Mutational analysis of a minibinder against a Deinococcus DinB-like protein

The target was a DinB-like domain-containing protein from Deinococcus, possibly a single domain of it.

Target sequence: MTTLQNPAGLRALGATPDEARARLTKEFDRLEAHLRARQADWTRTQPGRDWSPAQEAEHVVLIDMGIARLLGLLLSERELTPSAQVPGTLRDGKRQTPPFAAPSADGLAWDTWETRWAEHRAAFEQVAAGVRETPGRTMWHPFFGELDALDWLRMVSGHARNHRLLLEQSAAAGA

Starting binder sequence: REKVSKEYLEYLVQKLVEGEITIEEFVEEIAELGLDEEEKEILYQLIEEIILEKFPSEEFMDLLDALEENGLAYNLFKDFQ

Predicted starting complex, target first:
């Protein structure tokens, strides 16, 4: 059984909607820049990871697009369907990716991923422009619990940063 | 060289959260210590236990950005796949 992580720490990724959007831009820029430097080992599984850079990059896009749809719902007036409050899965001390965000076995070829990244970034930033706090309108995150729209936006920044740090760590370890 | 104690790292962290030193001063002091991997984990634990709770949230990522530039990359979402 996974212990829920306190979402109060997400506020550090942007105390206001404008600060959260600024952090998003910074972290998307940083991740994109690193991934451009990984084309030489794009499909090689990373030391200490189950994923290649291609798979990391695909996973980030899958997560972001799922969250973009969720933000649209939270920012609307539509009735929310109660989410199943299913805790996330731990394996070997790591919080596991949900199946819908698991990358393909080979990842995407660079040119394919680059196109999807640009499209996803444009779409996500358009949704993010309207993000605000949504008191009383939340959706369940398997490891943080109930999050409102602003916290979900903060999550995207933190998620992009964490995968960039993992990628940078593996780049330093490998040849 | 002699190990950097948890007490000394905690002293520096307390000075930071109490506003006695700036982010730049803190990061310079930490970088000069040349922490090994075990000592880095102690610092990361102090970040979770003290800094995240007490340091102004709007400045926290500025601290993490500055630490990262000096090879001290605290992973806010550690243990995520």
């Amino acid at each position: 059984m996974t212990t829920l992580q306190n979402p109060a720490g997400l506020r550090a990724l942007g105390a206001t909607p404008d600060e959260a959007r600024a952090r998003l831009t910074k972290e998307f820029d940083r991740l994109e820049a690193h991934l451009r430097a990984r084309q030489a080992d794009w499909t090689r599984t990373q030391p200490g990871r189950d994923w290649s850079p291609a798979q990391e990059a695909e996973h980030v896009v899958l997560i972001d697009m799922g969250i973009a749809r969720l933000l649209g719902l939270l920012l609307s007036e539509r009735e929310l369907t109660p989410s199943a409050q299913v805790p996330g899965t731990l394996r070997d001390g790591k919080r596991q990716t949900p199946p819908f965000a698991a990358p393909s076995a080979d990842g995407l070829a660079w040119d394919t991923w680059e196109t999807r990244w640009a499209e996803h970034r444009a779409a996500f930033e358009q949704v993010a422009a309207g993000v605000r706090e949504t008191p009383g309108r939340t959706m369940w995150h398997p490891f943080f619990g109930e999050l409102d729209a602003l916290d979900w936006l903060r999550m995207v920044s933190g998620h992009a940063r964490n995968h960039r740090l993992l990628l940078e760590q593996s780049a330093a370890a490998g040849a | 060289r002699e190990k950097v104690s948890k007490e000394y790292l905690e002293y520096l962290v307390q000075k930071l959260v109490e506003g006695e030193i700036t982010i730049e001063e803190f990061v310079e002091e930490i970088a000069e210590l040349g922490l090994d991997e075990e000592e880095k984990e102690i610092l990361y634990q102090l970040i979770e236990e003290i800094i995240l709770e007490k340091f102004p949230s709007e400045e926290f990522m500025d601290l993490l950005d500055a630490l990262e530039e000096n090879g001290l990359a605290y992973n806010l979402f550690k243990d995520f796949q």

All structures and binding outcomes described here were computed predictions, and none was measured.

Trial 1. The Y11E and Q81N variant was predicted to be about as able to bind the target as the starting design, which remained the running best. Binder position 11, in helix 1, made no lasting contact with either side chain. The binder's terminal Gln81 had rested against target Trp51 and Gln96 and hydrogen-bonded to Thr97. The shorter asparagine bonded instead to target Arg49 and Gln96 and kept the backbone pairing with Arg95, although binder Lys78 lost its own bond to that arginine. One set of polar contacts may have roughly compensated for the other.

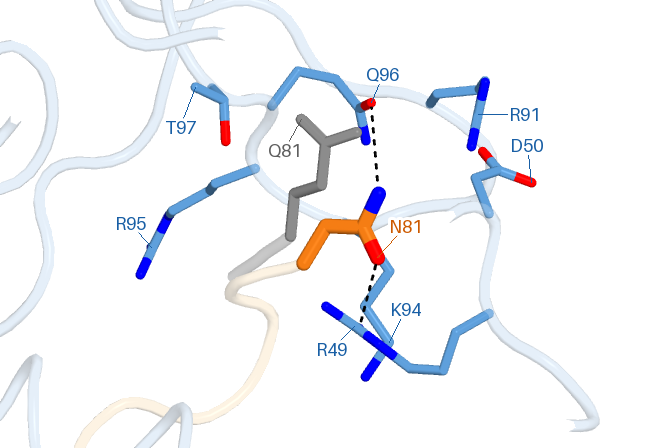
Q81N among target Arg49, Arg95, Gln96 and Thr97, with the old side chain in gray, the new one in orange and target residues in blue. Throughout, dashed lines are the polar contacts of just the one model drawn; only those that persist from model to model count as bonds in the text.

Trial 2. In the predictions, the F60D variant seemed to bind less strongly than the running best, and it was dropped. Binder Phe60, in helix 4, had lain against target Ala12, whereas the variant could not be placed reliably on the target. A carboxylate is a poor partner for a methyl group, so lost nonpolar contact was a plausible cause.

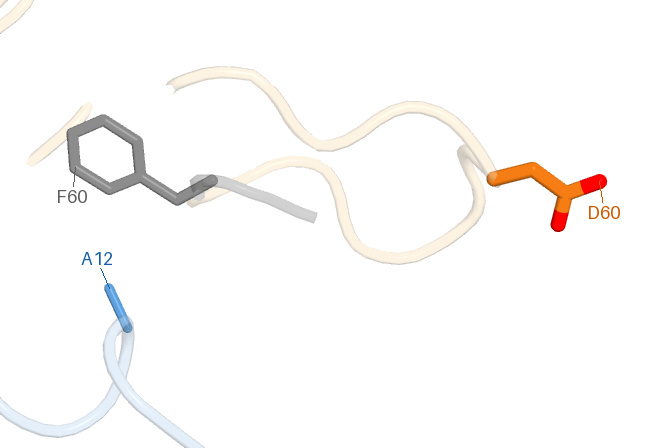
F60D beside target Ala12, with the variant superimposed on the earlier design's pose.

Trial 3. Together, M61E and N75D strengthened the predicted interaction, and both were carried forward. In binder helix 4, Met61 had touched target Ala12, Leu13, Arg23 and Arg161. Glutamate exchanged this packing for a salt bridge to Arg23, despite the like charge of target Glu19 nearby. In the binder's terminal loop, Asp75 kept the asparagine's hydrogen bond to target Asn162 and its contact with Leu165, and also settled against Asn162. Among other shifts, binder Leu64 reached target Arg161, and binder Phe77 gained a backbone hydrogen bond to target Asn162 while leaving His159. Added negative charge may have suited this arginine-rich surface, but neither mutation was tested alone.

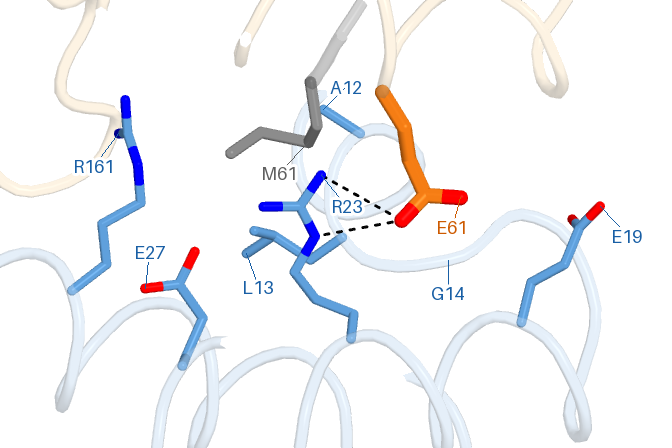
M61E with target Ala12, Leu13, Glu19, Arg23 and Arg161.

Trial 4. The combination of L64I and F80K was computed to give a probably worse binder and was not kept. Binder position 64, in helix 4, switched its contact from target Arg161 to Ala12. In the terminal loop, Phe80 had nestled among target Arg95, His141, Phe143 and Phe144, whereas lysine met only Asn162. Binder Asp75 also lost its hold on target Asn162 and Leu165, although a few contacts formed elsewhere. Removing a ring from a largely aromatic patch was a likely cost, but it could not be separated from the effect of L64I.

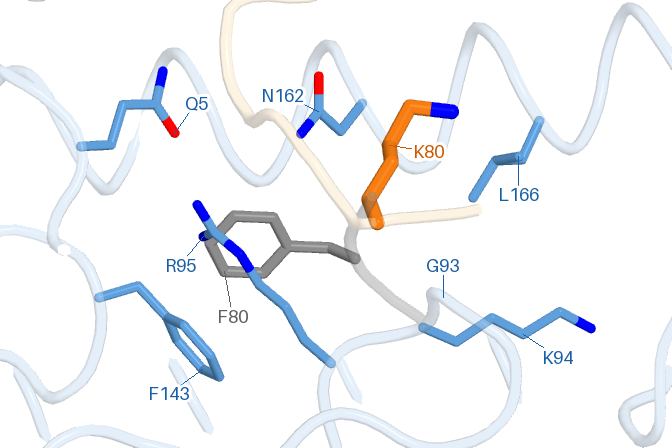
F80K with target Arg95, Phe143 and Asn162.

Trial 5. With F77Y, the predicted affinity fell sharply, and the running best was unchanged. Phe77, in the binder's terminal loop, had occupied a mostly nonpolar pocket formed by target Leu10, Phe144, Met155, Gly158 and Asn162. Tyrosine touched all of these, plus Leu13 and His159, but the hydrogen bonds to target Asn162 from its backbone and from binder Asp75 disappeared. The pocket probably accommodated the added hydroxyl poorly, since such a group needs room and is costly to bury without a partner.

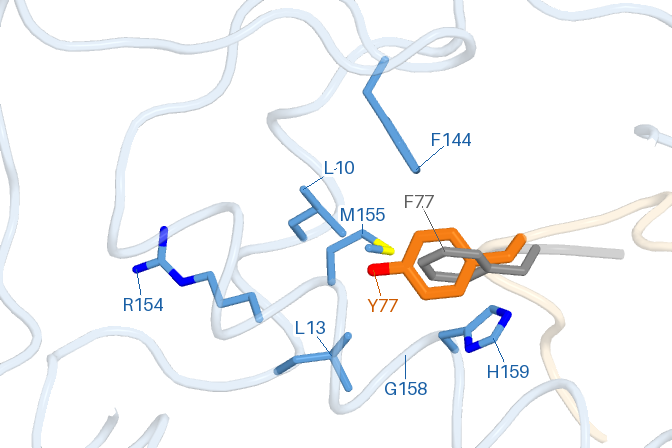
F77Y among target Leu10, Leu13, Phe144, Met155, Gly158 and His159.

Trial 6. The L76P variant was expected to be better able to bind the target, and it became the running best. Leu76, in the binder's terminal loop, had touched target Gly9 and made a backbone hydrogen bond to Gln5. Proline kept only the hydrogen bond. Elsewhere, binder Glu68 gained contact with target Leu165, and binder Asp65 approached the like-charged target Glu27. These changes did not clearly explain the gain, but proline restricts the backbone and may have held the loop near its bound shape.

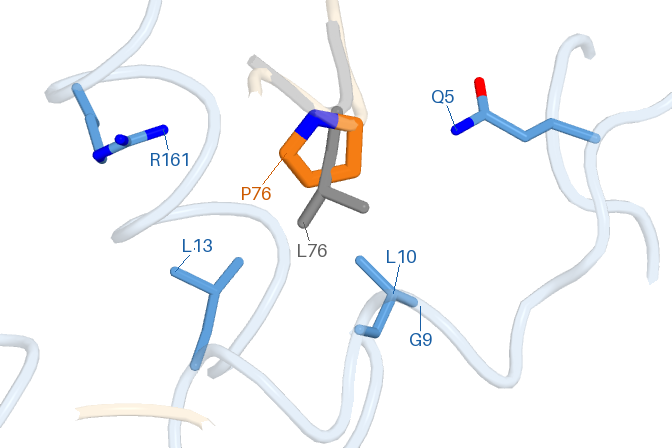
L76P near target Gln5, Gly9, Leu10 and Leu13.

Trial 7. On this new background, the modelled F77Y variant appeared to bind far less strongly than the running best and was discarded. Binder Tyr77 lost the phenylalanine's contact with target Leu10 and gained His159, but this time kept the backbone hydrogen bond to Asn162. Loss of that bond therefore could not explain both results, which pointed to the hydroxyl itself.

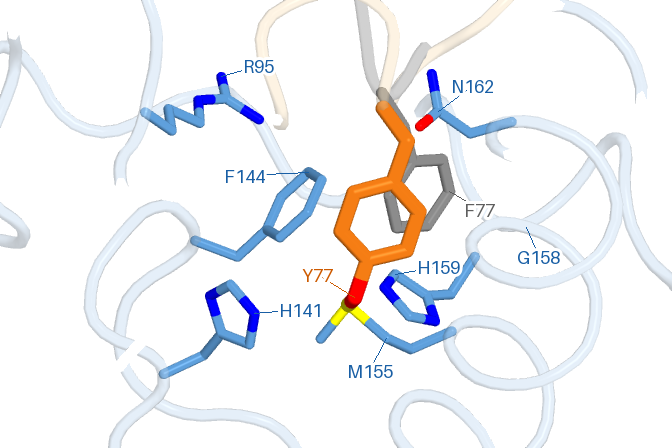
F77Y among target Phe144, Met155, Gly158, His159 and Asn162.

Trial 8. Combining E53M with F77Y greatly weakened the predicted interaction, and neither was retained. Binder Glu53, in helix 3, had only grazed target Asn6, while binder Phe77 had filled its pocket. No dependable arrangement of the complex emerged for the variant, so its contacts could not be read. F77Y had been enough to cause a large decline alone, leaving the contribution of methionine unknown.

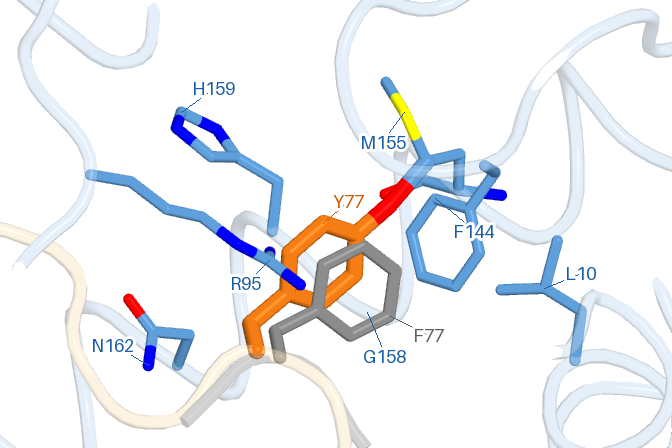
F77Y with target Leu10, Phe144, Met155 and Asn162.

Trial 9. D79P was assessed computationally as a probably worse binder and was set aside. Asp79, in the binder's terminal loop, had no persistent contact in this model of the running best, and proline merely brushed target Gln5, Leu90, Gly93 and Arg95. However, binder Phe77 lost its backbone hydrogen bond to target Asn162 while gaining contact with Arg95, and binder Phe80 parted from target His141. Proline may have imposed a loop shape that displaced both rings.

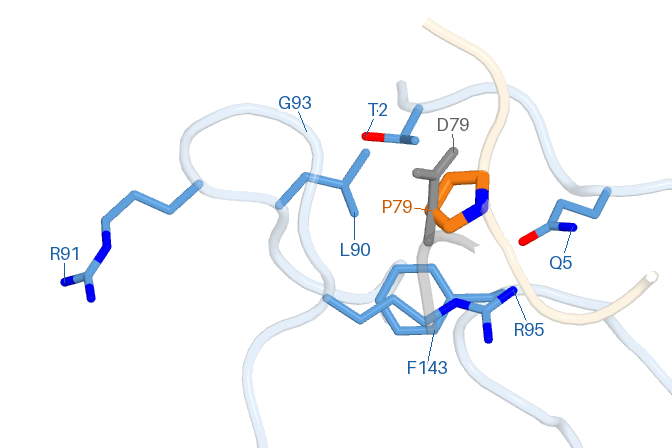
D79P near target Gln5, Leu90, Gly93 and Arg95.

Trial 10. With A73P and K78A, both in the binder's terminal loop, the computed affinity fell, and the pair was rejected. Pro73 lay against target Leu165 just as alanine had. Binder Lys78 had scarcely reached target Asn162, and its replacement made a backbone hydrogen bond to target Lys94. Binder Glu68 lost its contact with target Leu165, but these small changes offered no clear explanation, and neither mutation could be singled out.

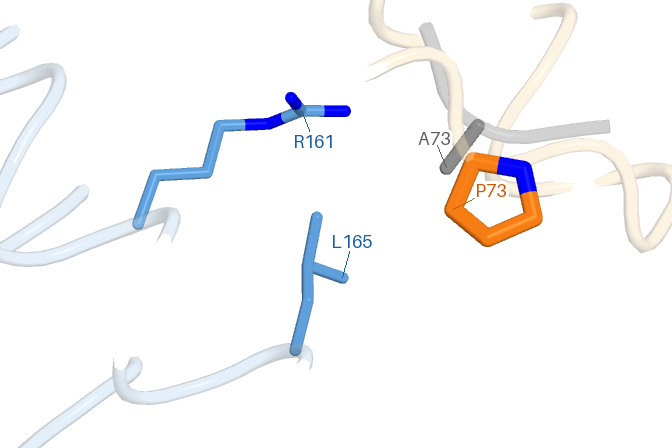
A73P beside target Arg161 and Leu165.

Trial 11. The F80A variant was predicted to be far less able to bind the target and was not pursued. The ring of binder Phe80 had pressed against target His141 and Phe143, whereas alanine made only glancing contacts with Arg49, Arg95, Asn162 and Leu166. A new backbone hydrogen bond from binder Gln81 to target His163 did not compensate. Like the lysine variant, this result suggested that the aromatic patch needed a large, flat, nonpolar partner.

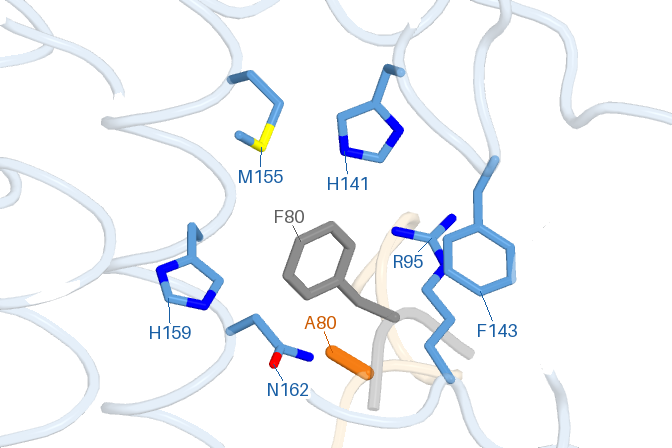
F80A with target Arg95, His141, Phe143 and Asn162.

Trial 12. It seemed from the modelling that the F60Y variant bound less strongly than the running best, so binder Phe60 stayed. Both rings lay against target Arg11 and Ala12, and the contacts did not account for the difference. The hydroxyl may have been partly removed from water without gaining a hydrogen bond in return.

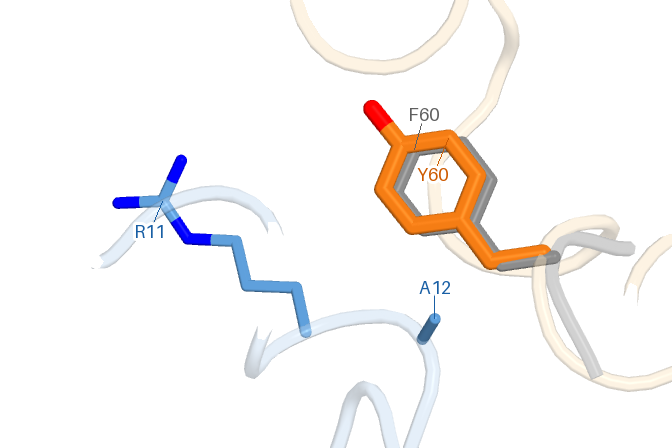
F60Y beside target Arg11 and Ala12.

Trial 13. E53T left the predicted interaction essentially unchanged and was not adopted. Binder Glu53 had made only marginal contact with target Asn6, and the shorter threonine had no consistent partner. This helix 3 side chain apparently contributed little in that design.

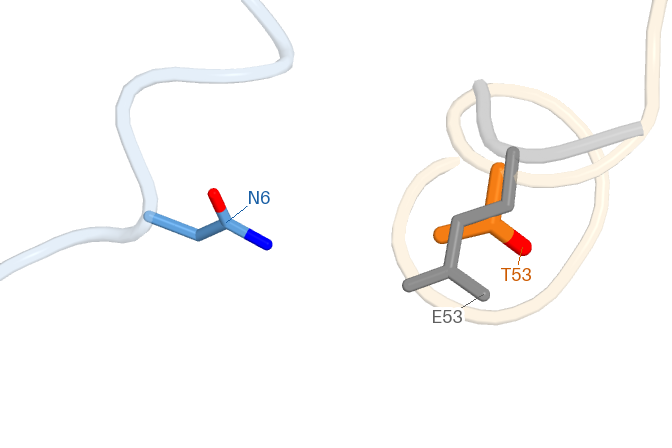
E53T near target Asn6.

Trial 14. L52V was modelled as a probably better binder and was incorporated into the running best. In binder helix 3, Leu52 had touched only target Gly9. Valine fitted against Asn6, Ala8 and Gly9 and made a backbone hydrogen bond to target Arg11. Binder Glu48 gained a hydrogen bond to target Gln5, binder Phe55 a backbone bond to target Arg11, and binder Leu64 a contact with target Ala12, although binder Glu68 left target Leu165. The shorter side chain may have let the helix sit closer to the target's N-terminal segment.

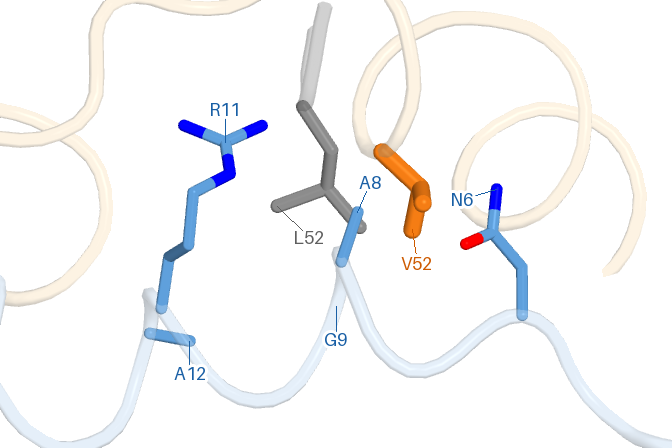
L52V with target Asn6, Ala8, Gly9 and Arg11.

Trial 15. With F60L, the expected affinity fell, and the mutation was dropped. Binder Phe60 had covered target Arg11 and Ala12, but leucine reached only Ala12. Binder Ser57 gained some packing, while binder Glu48 lost its bond to target Gln5 and binder Asp65 its salt bridge to target Arg30. Taken with the aspartate and tyrosine results, this suggested a preference for a side chain that was both broad and wholly nonpolar.

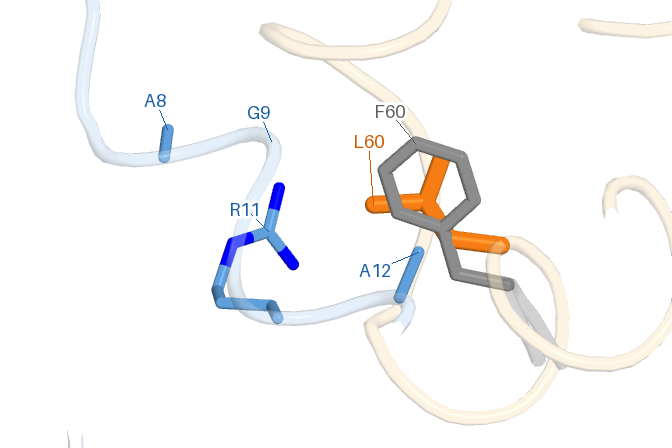
F60L with target Ala8, Gly9, Arg11 and Ala12.

Trial 16. The D79P variant, now in the Val52 background, was predicted to be far less able to bind the target and was rejected. Here binder Asp79 had leaned on target Arg95 and paired with it backbone to backbone, whereas proline, which has no amide hydrogen to donate, contacted Leu90 instead. Binder Phe77 lost target Leu10 and exchanged its backbone bond with Asn162 for one with Arg95. Distortion of the loop fitted both D79P results, and having a pairing with Arg95 to lose may have made this decline larger.

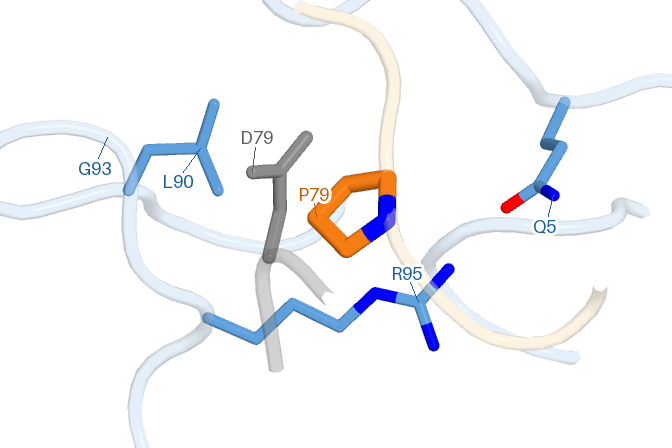
D79P near target Gln5, Leu90, Gly93 and Arg95, with the old binder superimposed on the new pose.

The best design overall came from trial 14. It carried L52V, M61E, N75D and L76P, had a confidently modelled interface, and was predicted to bind far better than the starting design.

Final binder sequence: REKVSKEYLEYLVQKLVEGEITIEEFVEEIAELGLDEEEKEILYQLIEEIIVEKFPSEEFEDLLDALEENGLAYDPFKDFQ

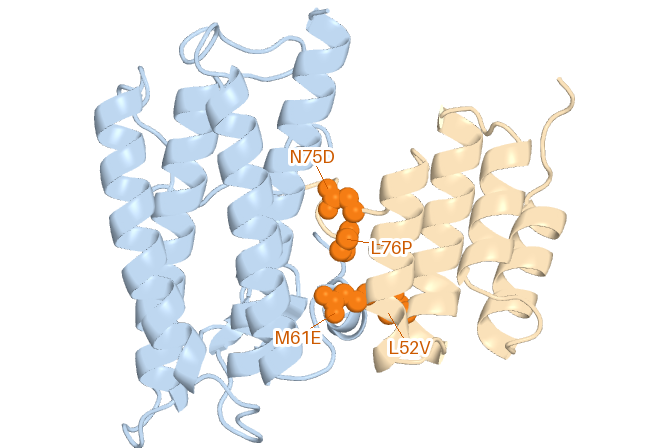
The whole final complex, with the target in pale blue, the binder in pale orange and the side chains that differ from the start as orange spheres.

The predictions favored a binder anchored by two phenylalanines in its terminal loop: Phe77 in the pocket of target Leu10, Phe144, Met155 and Gly158, and Phe80 against target His141 and Phe143. Around them, the preferred loop had proline at 76, a hydrogen-bonding side chain at 75 facing target Asn162, and backbone at 79 and 81 available to pair with target Arg95. In the binder's helices, the predictions favored a compact valine at 52 against target Ala8 and Gly9, and phenylalanine at 60 over target Arg11 and Ala12. Acidic binder residues at 61, 65 and 68 complemented target Arg23, Lys26, Arg30, Arg161 and Arg164, although their individual contributions were not isolated. Binder positions 11, 53 and 81 appeared to tolerate some change. The predictions disfavored tyrosine at 77, loss of the ring at 80, proline at 79, the pairing of A73P with K78A, and aspartate, tyrosine or leucine at 60.